# A nanobody against a clan AA aspartic protease

The starting design was a 119-residue nanobody (VHH) modelled against a clan AA aspartic protease, or possibly one domain of it, from an Armatimonadota bacterium. All structures and binding effects described here came from computer models, and none should be taken as an experimental result.

Target sequence: MEGVVRKLQAVIGIPFSILGRPDIVIEFVVDTGFSGELLLPKEAVEILGLPYQIDVMSTLADGVSRRVALHKATISWNGELLDVGVLATGNRPLLGTALLADHRLEIEFDEDSIVHVY

Starting nanobody: QVQLVESGGGLVQAGGSLRLSCTASGRTISEYTMAWFRQAPGKEREFLATVYRNDDSTYYMDSVKGRFTISRDKGKNTVYLQMDSLKPEDTAVYYCTALDLTPDDTFYWGQGTQVTVSS

The two are predicted to dock like this:
Amino acid sequence: MEGVVRKLQAVIGIPFSILGRPDIVIEFVVDTGFSGELLLPKEAVEILGLPYQIDVMSTLADGVSRRVALHKATISWNGELLDVGVLATGNRPLLGTALLADHRLEIEFDEDSIVHVY
Amino acid sequence: QVQLVESGGGLVQAGGSLRLSCTASGRTISEYTMAWFRQAPGKEREFLATVYRNDDSTYYMDSVKGRFTISRDKGKNTVYLQMDSLKPEDTAVYYCTALDLTPDDTFYWGQGTQVTVSS
């Protein structure tokens, strides 16, 4: 699958399949420092209607652990439908290393360069 | 990139109606999924309703379904929330938002408009 570099950030559009709502593509920043699958702001999770699963403990950049809601989503990832966890926190969409496991990520950090995930 | 201004709030008796407006400038509302939230004092912000960019379909939370209607007028670059059968529990500041599905500015928020429903 492919993405694009914007403002020195690797951005990948991920198609979401949402029961009872329109399918939608969301652009995520690849964040190799994020160990989960996906992260979206709480309000986006609400608008998209992603099903709640459980609260988990998550440690923020300041070292403070807090309870965060984990939701479920069905996405298209490398041509396959995949059920993933979405943390309802933060202020922008992040893609973590749990989705990149067993893949090769290639990035050239120039504007409009192609991001490759094999 | 988009600026949102809510209007139409005010004082209304229980059982009454109000129509809120959210007028956008800078960009057209057809570029965004548009939504309404509200926040009562001491409570978390509550999602109410959305109209999706893709196909103009709508979704409502159970607390407002059947009483509130979200709509948009592309010609006026405005999103509406028609609120009928108002209850004192609907008293809150009402916010419209534009969801941008890109990471730089995921949301654009208005400043809010106060709705007060008296007994």

Residues are numbered sequentially along each chain, not by an antibody numbering scheme.

The nanobody sat across a helix, a neighbouring sheet and a loop of the target. Its Ala35, Phe37, Phe47, Thr50, Leu99 and Phe107 surrounded Ile47 of the target helix, while framework residues Glu44 and Arg45 formed salt bridges with the helix's Lys42 and Glu43. In CDR3, Leu101 paired backbone to backbone with the target strand at Glu27, and Asp104 formed a salt bridge with target Lys7. In CDR2, Tyr52 and Tyr59 hydrogen-bonded to Arg21 of the target loop.

Each mutant was built from, and compared with, the baseline: the best design up to that point.

## The target sheet and its border with the helix

P103A, in CDR3, left predicted binding essentially unchanged. Proline had rested against target Val11, Glu27 and Val29. The smaller alanine no longer reached Val29, while the neighbouring binder residue Thr102 gained contact with Glu27. The proline ring appeared dispensable, and the starting design remained the baseline.

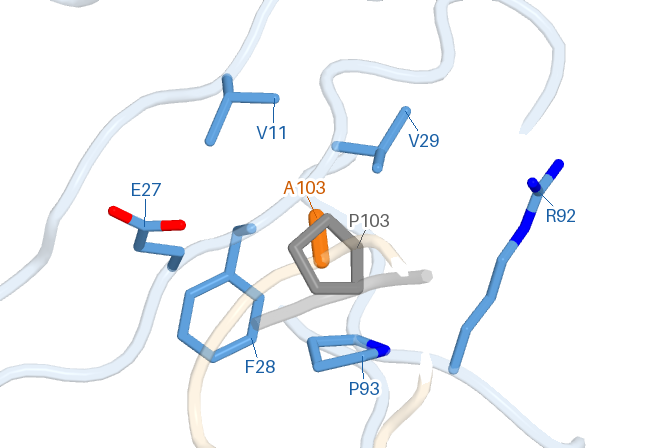
P103A near target Val11, Glu27 and Val29, with the old side chain in gray, the new one in orange and target residues in blue. Here and below, any dashes link polar atoms that lie close in one sampled model; the description keeps to bonds found in a majority of the models.

T33V, in CDR1, was predicted to strengthen binding. Threonine had only grazed target Ile47, and valine lightly touched both Ile47 and Ile24. Replacing a hydroxyl with a methyl may have suited these nonpolar neighbours, though such faint contacts explain little by themselves.

CDR2 also rearranged. Binder Ser57 and Tyr59 settled against target Pro22, and Tyr59 moved its hydrogen bond from Arg21 to the backbone of Gly20, while binder Tyr52 and Asn54 lost hydrogen bonds to the target backbone. This mutant became the baseline.

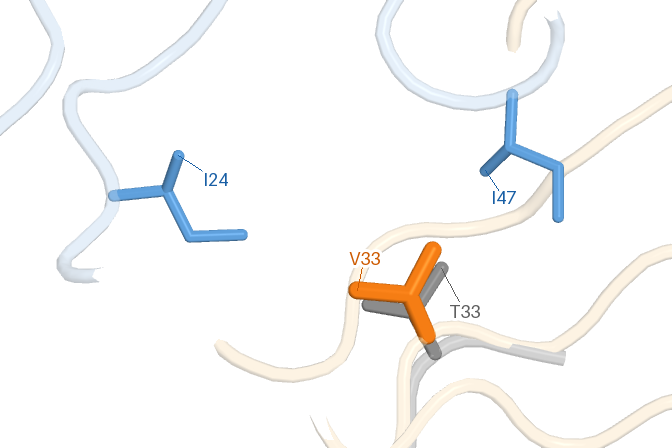
T33V beside target Ile24 and Ile47.

With L101F in CDR3, predicted binding was about the same. Phenylalanine kept leucine's contacts with target Ile24 and Ile26 and its backbone pairing with Glu27, and also reached Leu48. This hydrophobic patch seemed to have room for a larger side chain without rewarding it, so leucine stayed.

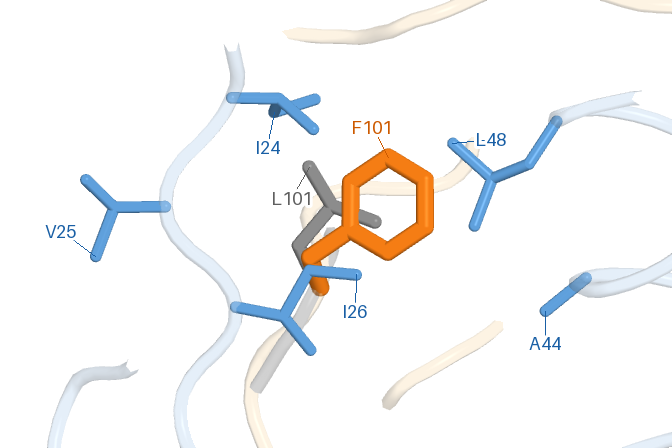
L101F among target Ile24, Ile26 and Leu48.

## The two flanks of CDR3

F107Y reduced predicted binding. Phenylalanine had lain against target Pro41, Glu43, Ala44 and Ile47. Tyrosine added a hydrogen bond to Glu43 but lost contact with Ala44 and Ile47. An exposed glutamate is already well served by water, so the new bond may not have paid for repositioning the ring. The change was dropped.

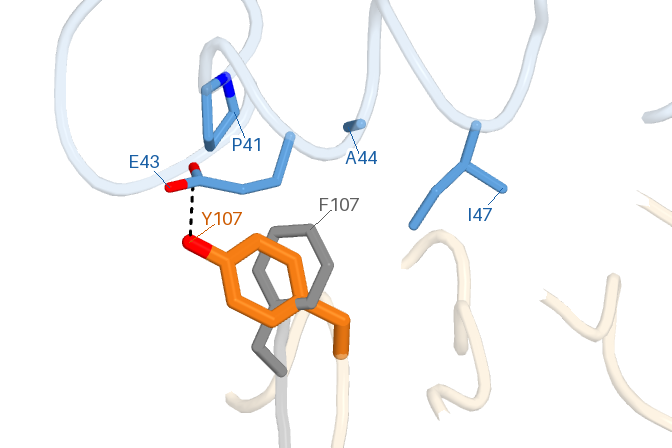
F107Y beside target Pro41, Glu43, Ala44 and Ile47.

D104P was predicted to weaken binding and was not kept. Aspartate had formed a salt bridge with target Lys7, whereas proline only brushed Gln9 and Arg92. Losing the charge pair was a plausible cause, although proline also restricts the backbone, and contacts shifted as far away as CDR2.

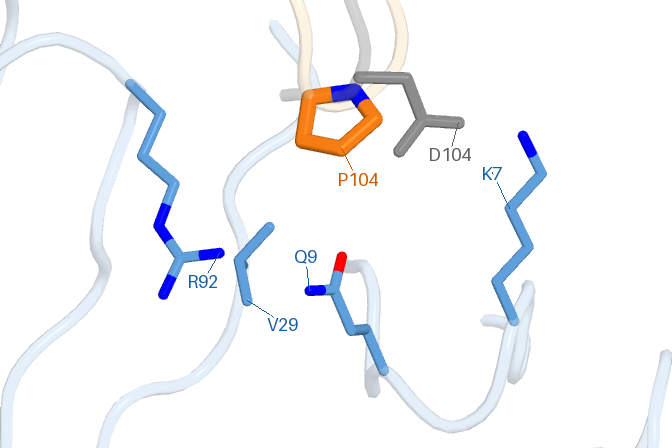
D104P near target Lys7, Gln9 and Arg92.

## CDR2 and CDR3 across the binding face

Together, D55R, Y59Q and T102W greatly reduced predicted binding. In the baseline, binder Tyr59 had lain along target Arg21 and Pro22 and hydrogen-bonded to Gly20, while Asp55 and Thr102 made only glancing contacts. The mutant could not be placed reliably on the target, so its contacts were unknown and no single change could be blamed. All three were discarded.

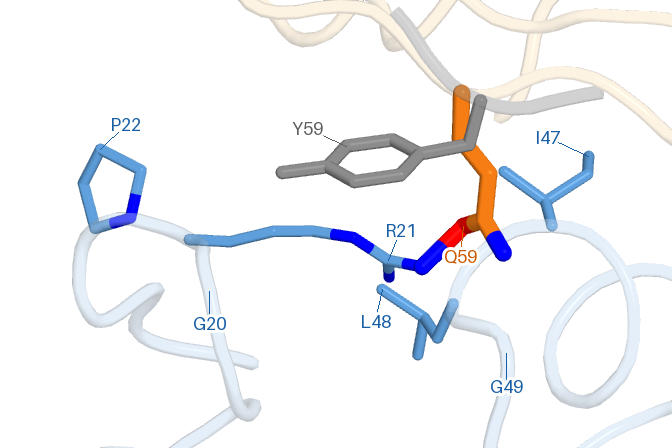
Y59Q near target Gly20, Arg21 and Pro22.

The combination of P103A, D104E and F107L improved predicted binding. Ala103 gave up contact with target Val29 but gained a hydrogen bond from its backbone to Glu27. Glu104 kept the salt bridge to target Lys7 with a longer side chain. Leu107 retained only Glu43 from phenylalanine's contacts, while binder Leu99 gained contact with target Leu48.

The smaller residue at 107 may have let CDR3 settle differently, or glutamate may have reached the lysine more comfortably, but this mutant could not separate those effects. All three changes entered the baseline.

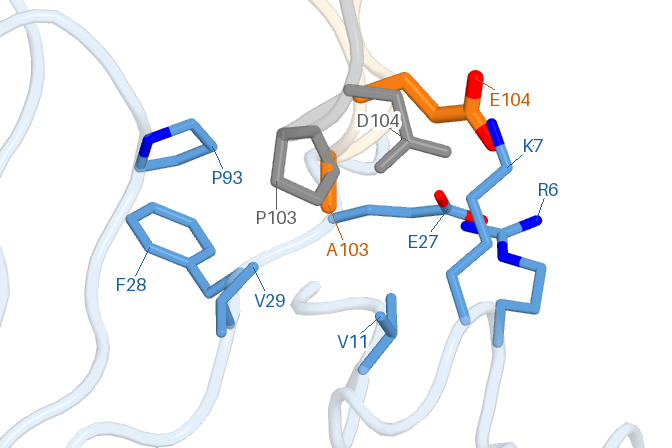
P103A and D104E near target Lys7, Val11, Glu27 and Val29.

The reversal A103P left predicted binding unchanged. Proline recovered the contact with target Val29 and lost the backbone hydrogen bond to Glu27, as expected for a residue with no amide hydrogen. Since the two residues were interchangeable in both backgrounds, the preceding gain probably came from D104E, F107L or both. Alanine was retained.

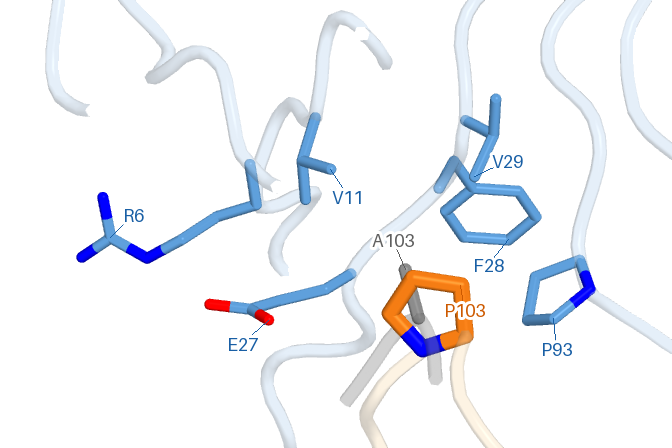
A103P near target Val11, Glu27 and Val29.

Y59F, L101P and L107R in one mutant were predicted to weaken binding severely. No dependable complex emerged, and the baseline stood. Proline at 101 could not have donated a backbone hydrogen bond to the target strand at Glu27, which made it a reasonable suspect. However, the mutant also removed the hydroxyl that bonded to target Gly20 and put a long, charged side chain beside the helix.

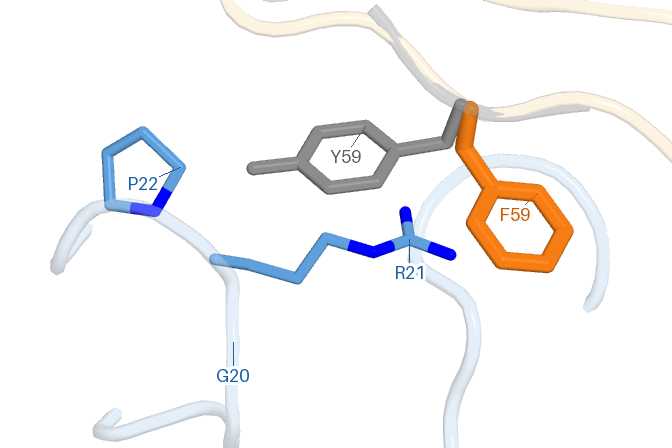
Y59F beside target Gly20, Arg21 and Pro22, with the mutant laid onto the earlier design's pose.

T102K made no appreciable difference to predicted binding. Like threonine, lysine lay against target Glu27, and it added a salt bridge to that residue. It also came close to the positively charged target Arg6, so attraction and repulsion may have cancelled. Threonine stayed.

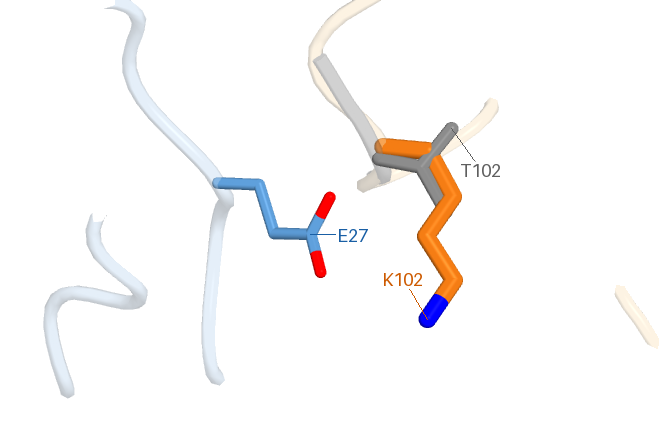
T102K beside target Glu27.

Predicted binding was sharply reduced by T50Y, T102Y and E104V together. The mutant put large rings where threonines had met the target, near Arg21 and Ile47 in CDR2 and at Glu27 in CDR3, and it removed the acid paired with target Lys7. Its position on the target was too uncertain to show which mattered, and it was set aside.

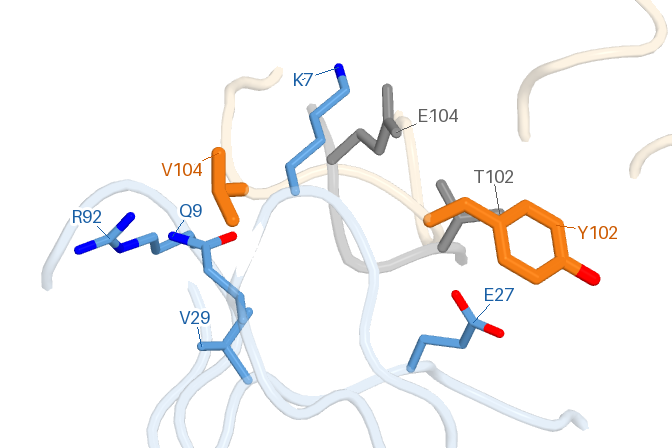
E104V and T102Y near target Lys7, Gln9, Glu27 and Arg92.

## Around target Ile47, Ile24 and the Arg21 loop

T50Y alone, in CDR2, also greatly reduced predicted binding. Threonine had just skimmed target Arg21 and Ile47, whereas tyrosine pressed against both and hydrogen-bonded to Arg21. Meanwhile binder Tyr52 lost its own bond to Arg21, Ser57 left target Pro22, and Leu99 left target Leu48.

The ring probably crowded the interface and displaced its neighbours, which could have been enough to account for the preceding triple mutant's result. Thr50 was kept.

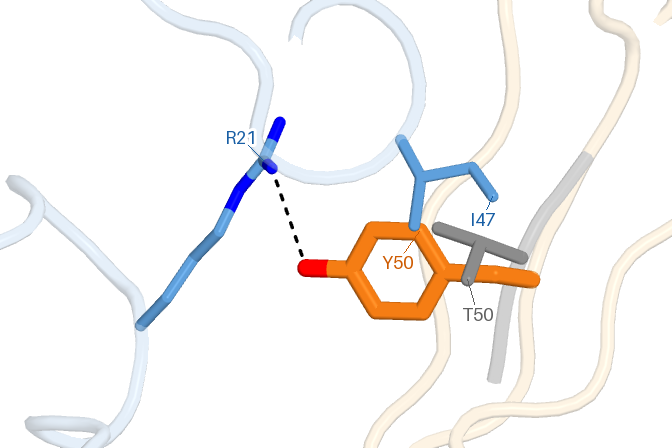
T50Y beside target Arg21 and Ile47.

L101H was predicted to weaken binding drastically, and leucine remained. The mutant had no trustworthy placement from which to read new contacts. Because the larger phenylalanine had been tolerated, polarity was a likelier problem than size: histidine would have brought ring nitrogens against target Ile24 and Ile26, whose side chains cannot hydrogen-bond.

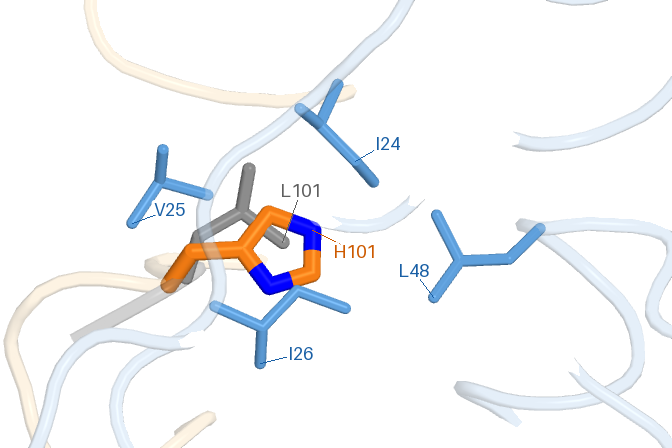
L101H near target Ile24, Ile26 and Leu48, with the mutant laid onto the earlier design's pose.

With Y52R, Y59D and T102S, predicted binding was heavily reduced. Tyr52 had hydrogen-bonded to target Arg21 and touched Pro22 and Ile24. Arginine lost those interactions and lay against Arg21, bringing like charges together. Asp59 found no lasting contact with the target, and Ser102 only brushed Glu27 and Pro93. The loss of both aromatic rings from the target loop was a likely cause, and none of the changes was adopted.

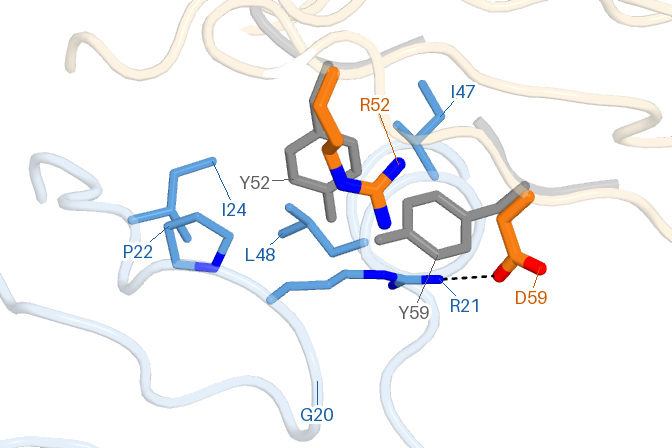
Y52R and Y59D near target Gly20, Arg21, Pro22 and Ile24.

Y59F on its own left predicted binding roughly unchanged. Phenylalanine lost the hydrogen bond to target Gly20 and the contact with Pro22 but stayed against Arg21, while binder Thr50 gained a hydrogen bond to the backbone of target Ile47. The hydroxyl therefore seemed optional, pointing to L101P or L107R as the larger problem in the earlier mutant containing Y59F. Tyrosine stayed in the baseline.

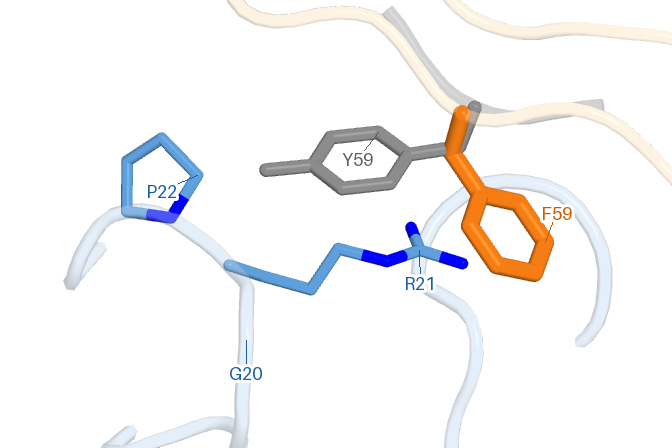
Y59F beside target Gly20, Arg21 and Pro22.

L107V was predicted to weaken binding and was not carried forward. Valine kept leucine's contact with target Glu43 and added Ile47, and other binder residues gained contacts with the helix. The contacts thus did not explain the loss, although valine's shorter, β-branched shape may have suited CDR3 less well.

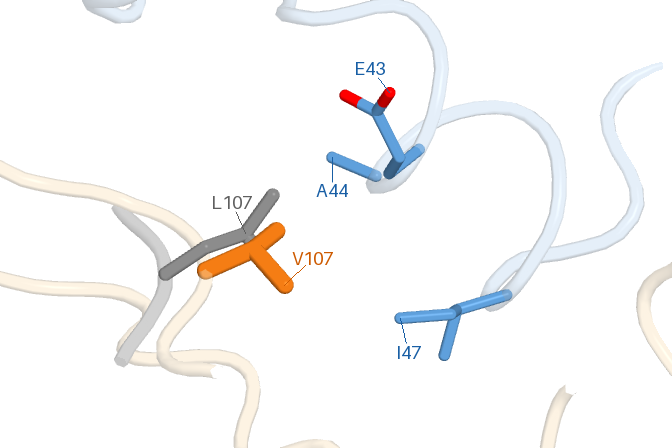
L107V beside target Glu43, Ala44 and Ile47.

Combining Y52R, D55Y and Y59R reduced predicted binding. Tyr55 made firmer contact with target Pro22 than aspartate had, and Arg59 left the loop to hydrogen-bond to the backbone of target Glu46 and Ile47. Arg52 again sat close to target Arg21, without tyrosine's hydrogen bond. The new contacts apparently did not offset that charge mismatch and the loss of the original tyrosines, though the changes were not tested separately. The baseline was kept.

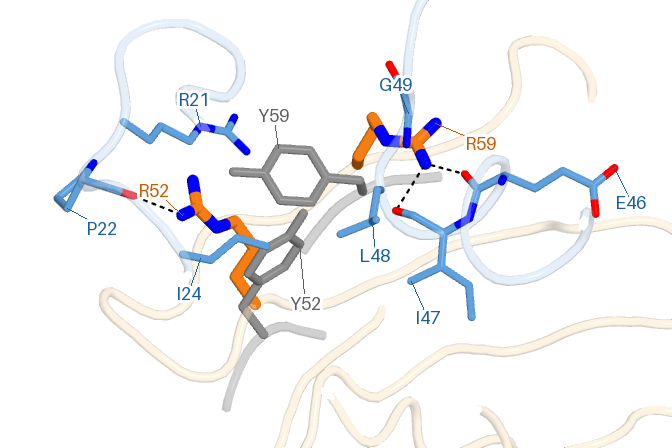
Y52R and Y59R near target Arg21, Pro22, Glu46 and Ile47.

## The complete interface

The best design overall carried T33V, P103A, D104E and F107L. Its predicted binding was greatly improved over the start, and its interface was modelled with confidence.

Final nanobody: QVQLVESGGGLVQAGGSLRLSCTASGRTISEYVMAWFRQAPGKEREFLATVYRNDDSTYYMDSVKGRFTISRDKGKNTVYLQMDSLKPEDTAVYYCTALDLTAEDTLYWGQGTQVTVSS

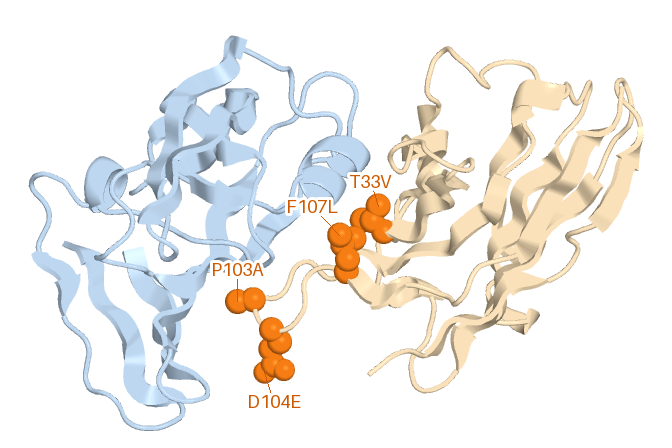
The whole final complex, with the target in pale blue, the binder in pale orange and the side chains that differ from the start as orange spheres.

The predictions favored a nonpolar surface against target Ile24, Ile26, Ile47 and Leu48. Binder Ala35, Phe37, Phe47 and Leu99 covered Ile47, and valine was preferred to threonine at 33. Position 101 needed a hydrophobic side chain, with leucine or phenylalanine both serving, and its backbone paired with target Glu27. Leucine at 107, against target Glu43, belonged to the best combination.

At the edges, the models favored an acid at binder position 104 opposite target Lys7, and binder Glu44 remained paired with target Lys42. The Arg21 loop of the target was best matched by Tyr52 and an aromatic ring at 59, with the small Thr50 leaving them room. Position 102 accepted threonine or lysine, and 103 accepted alanine or proline.

The predictions argued against a bulky ring at 50, histidine at 101, proline at 104, and tyrosine or valine at 107. Arginine at 52 and proline at 101 also looked unfavorable, though both were seen only alongside other changes. An added hydrogen bond or salt bridge did not by itself improve predicted binding when it displaced existing contacts or brought like charges together.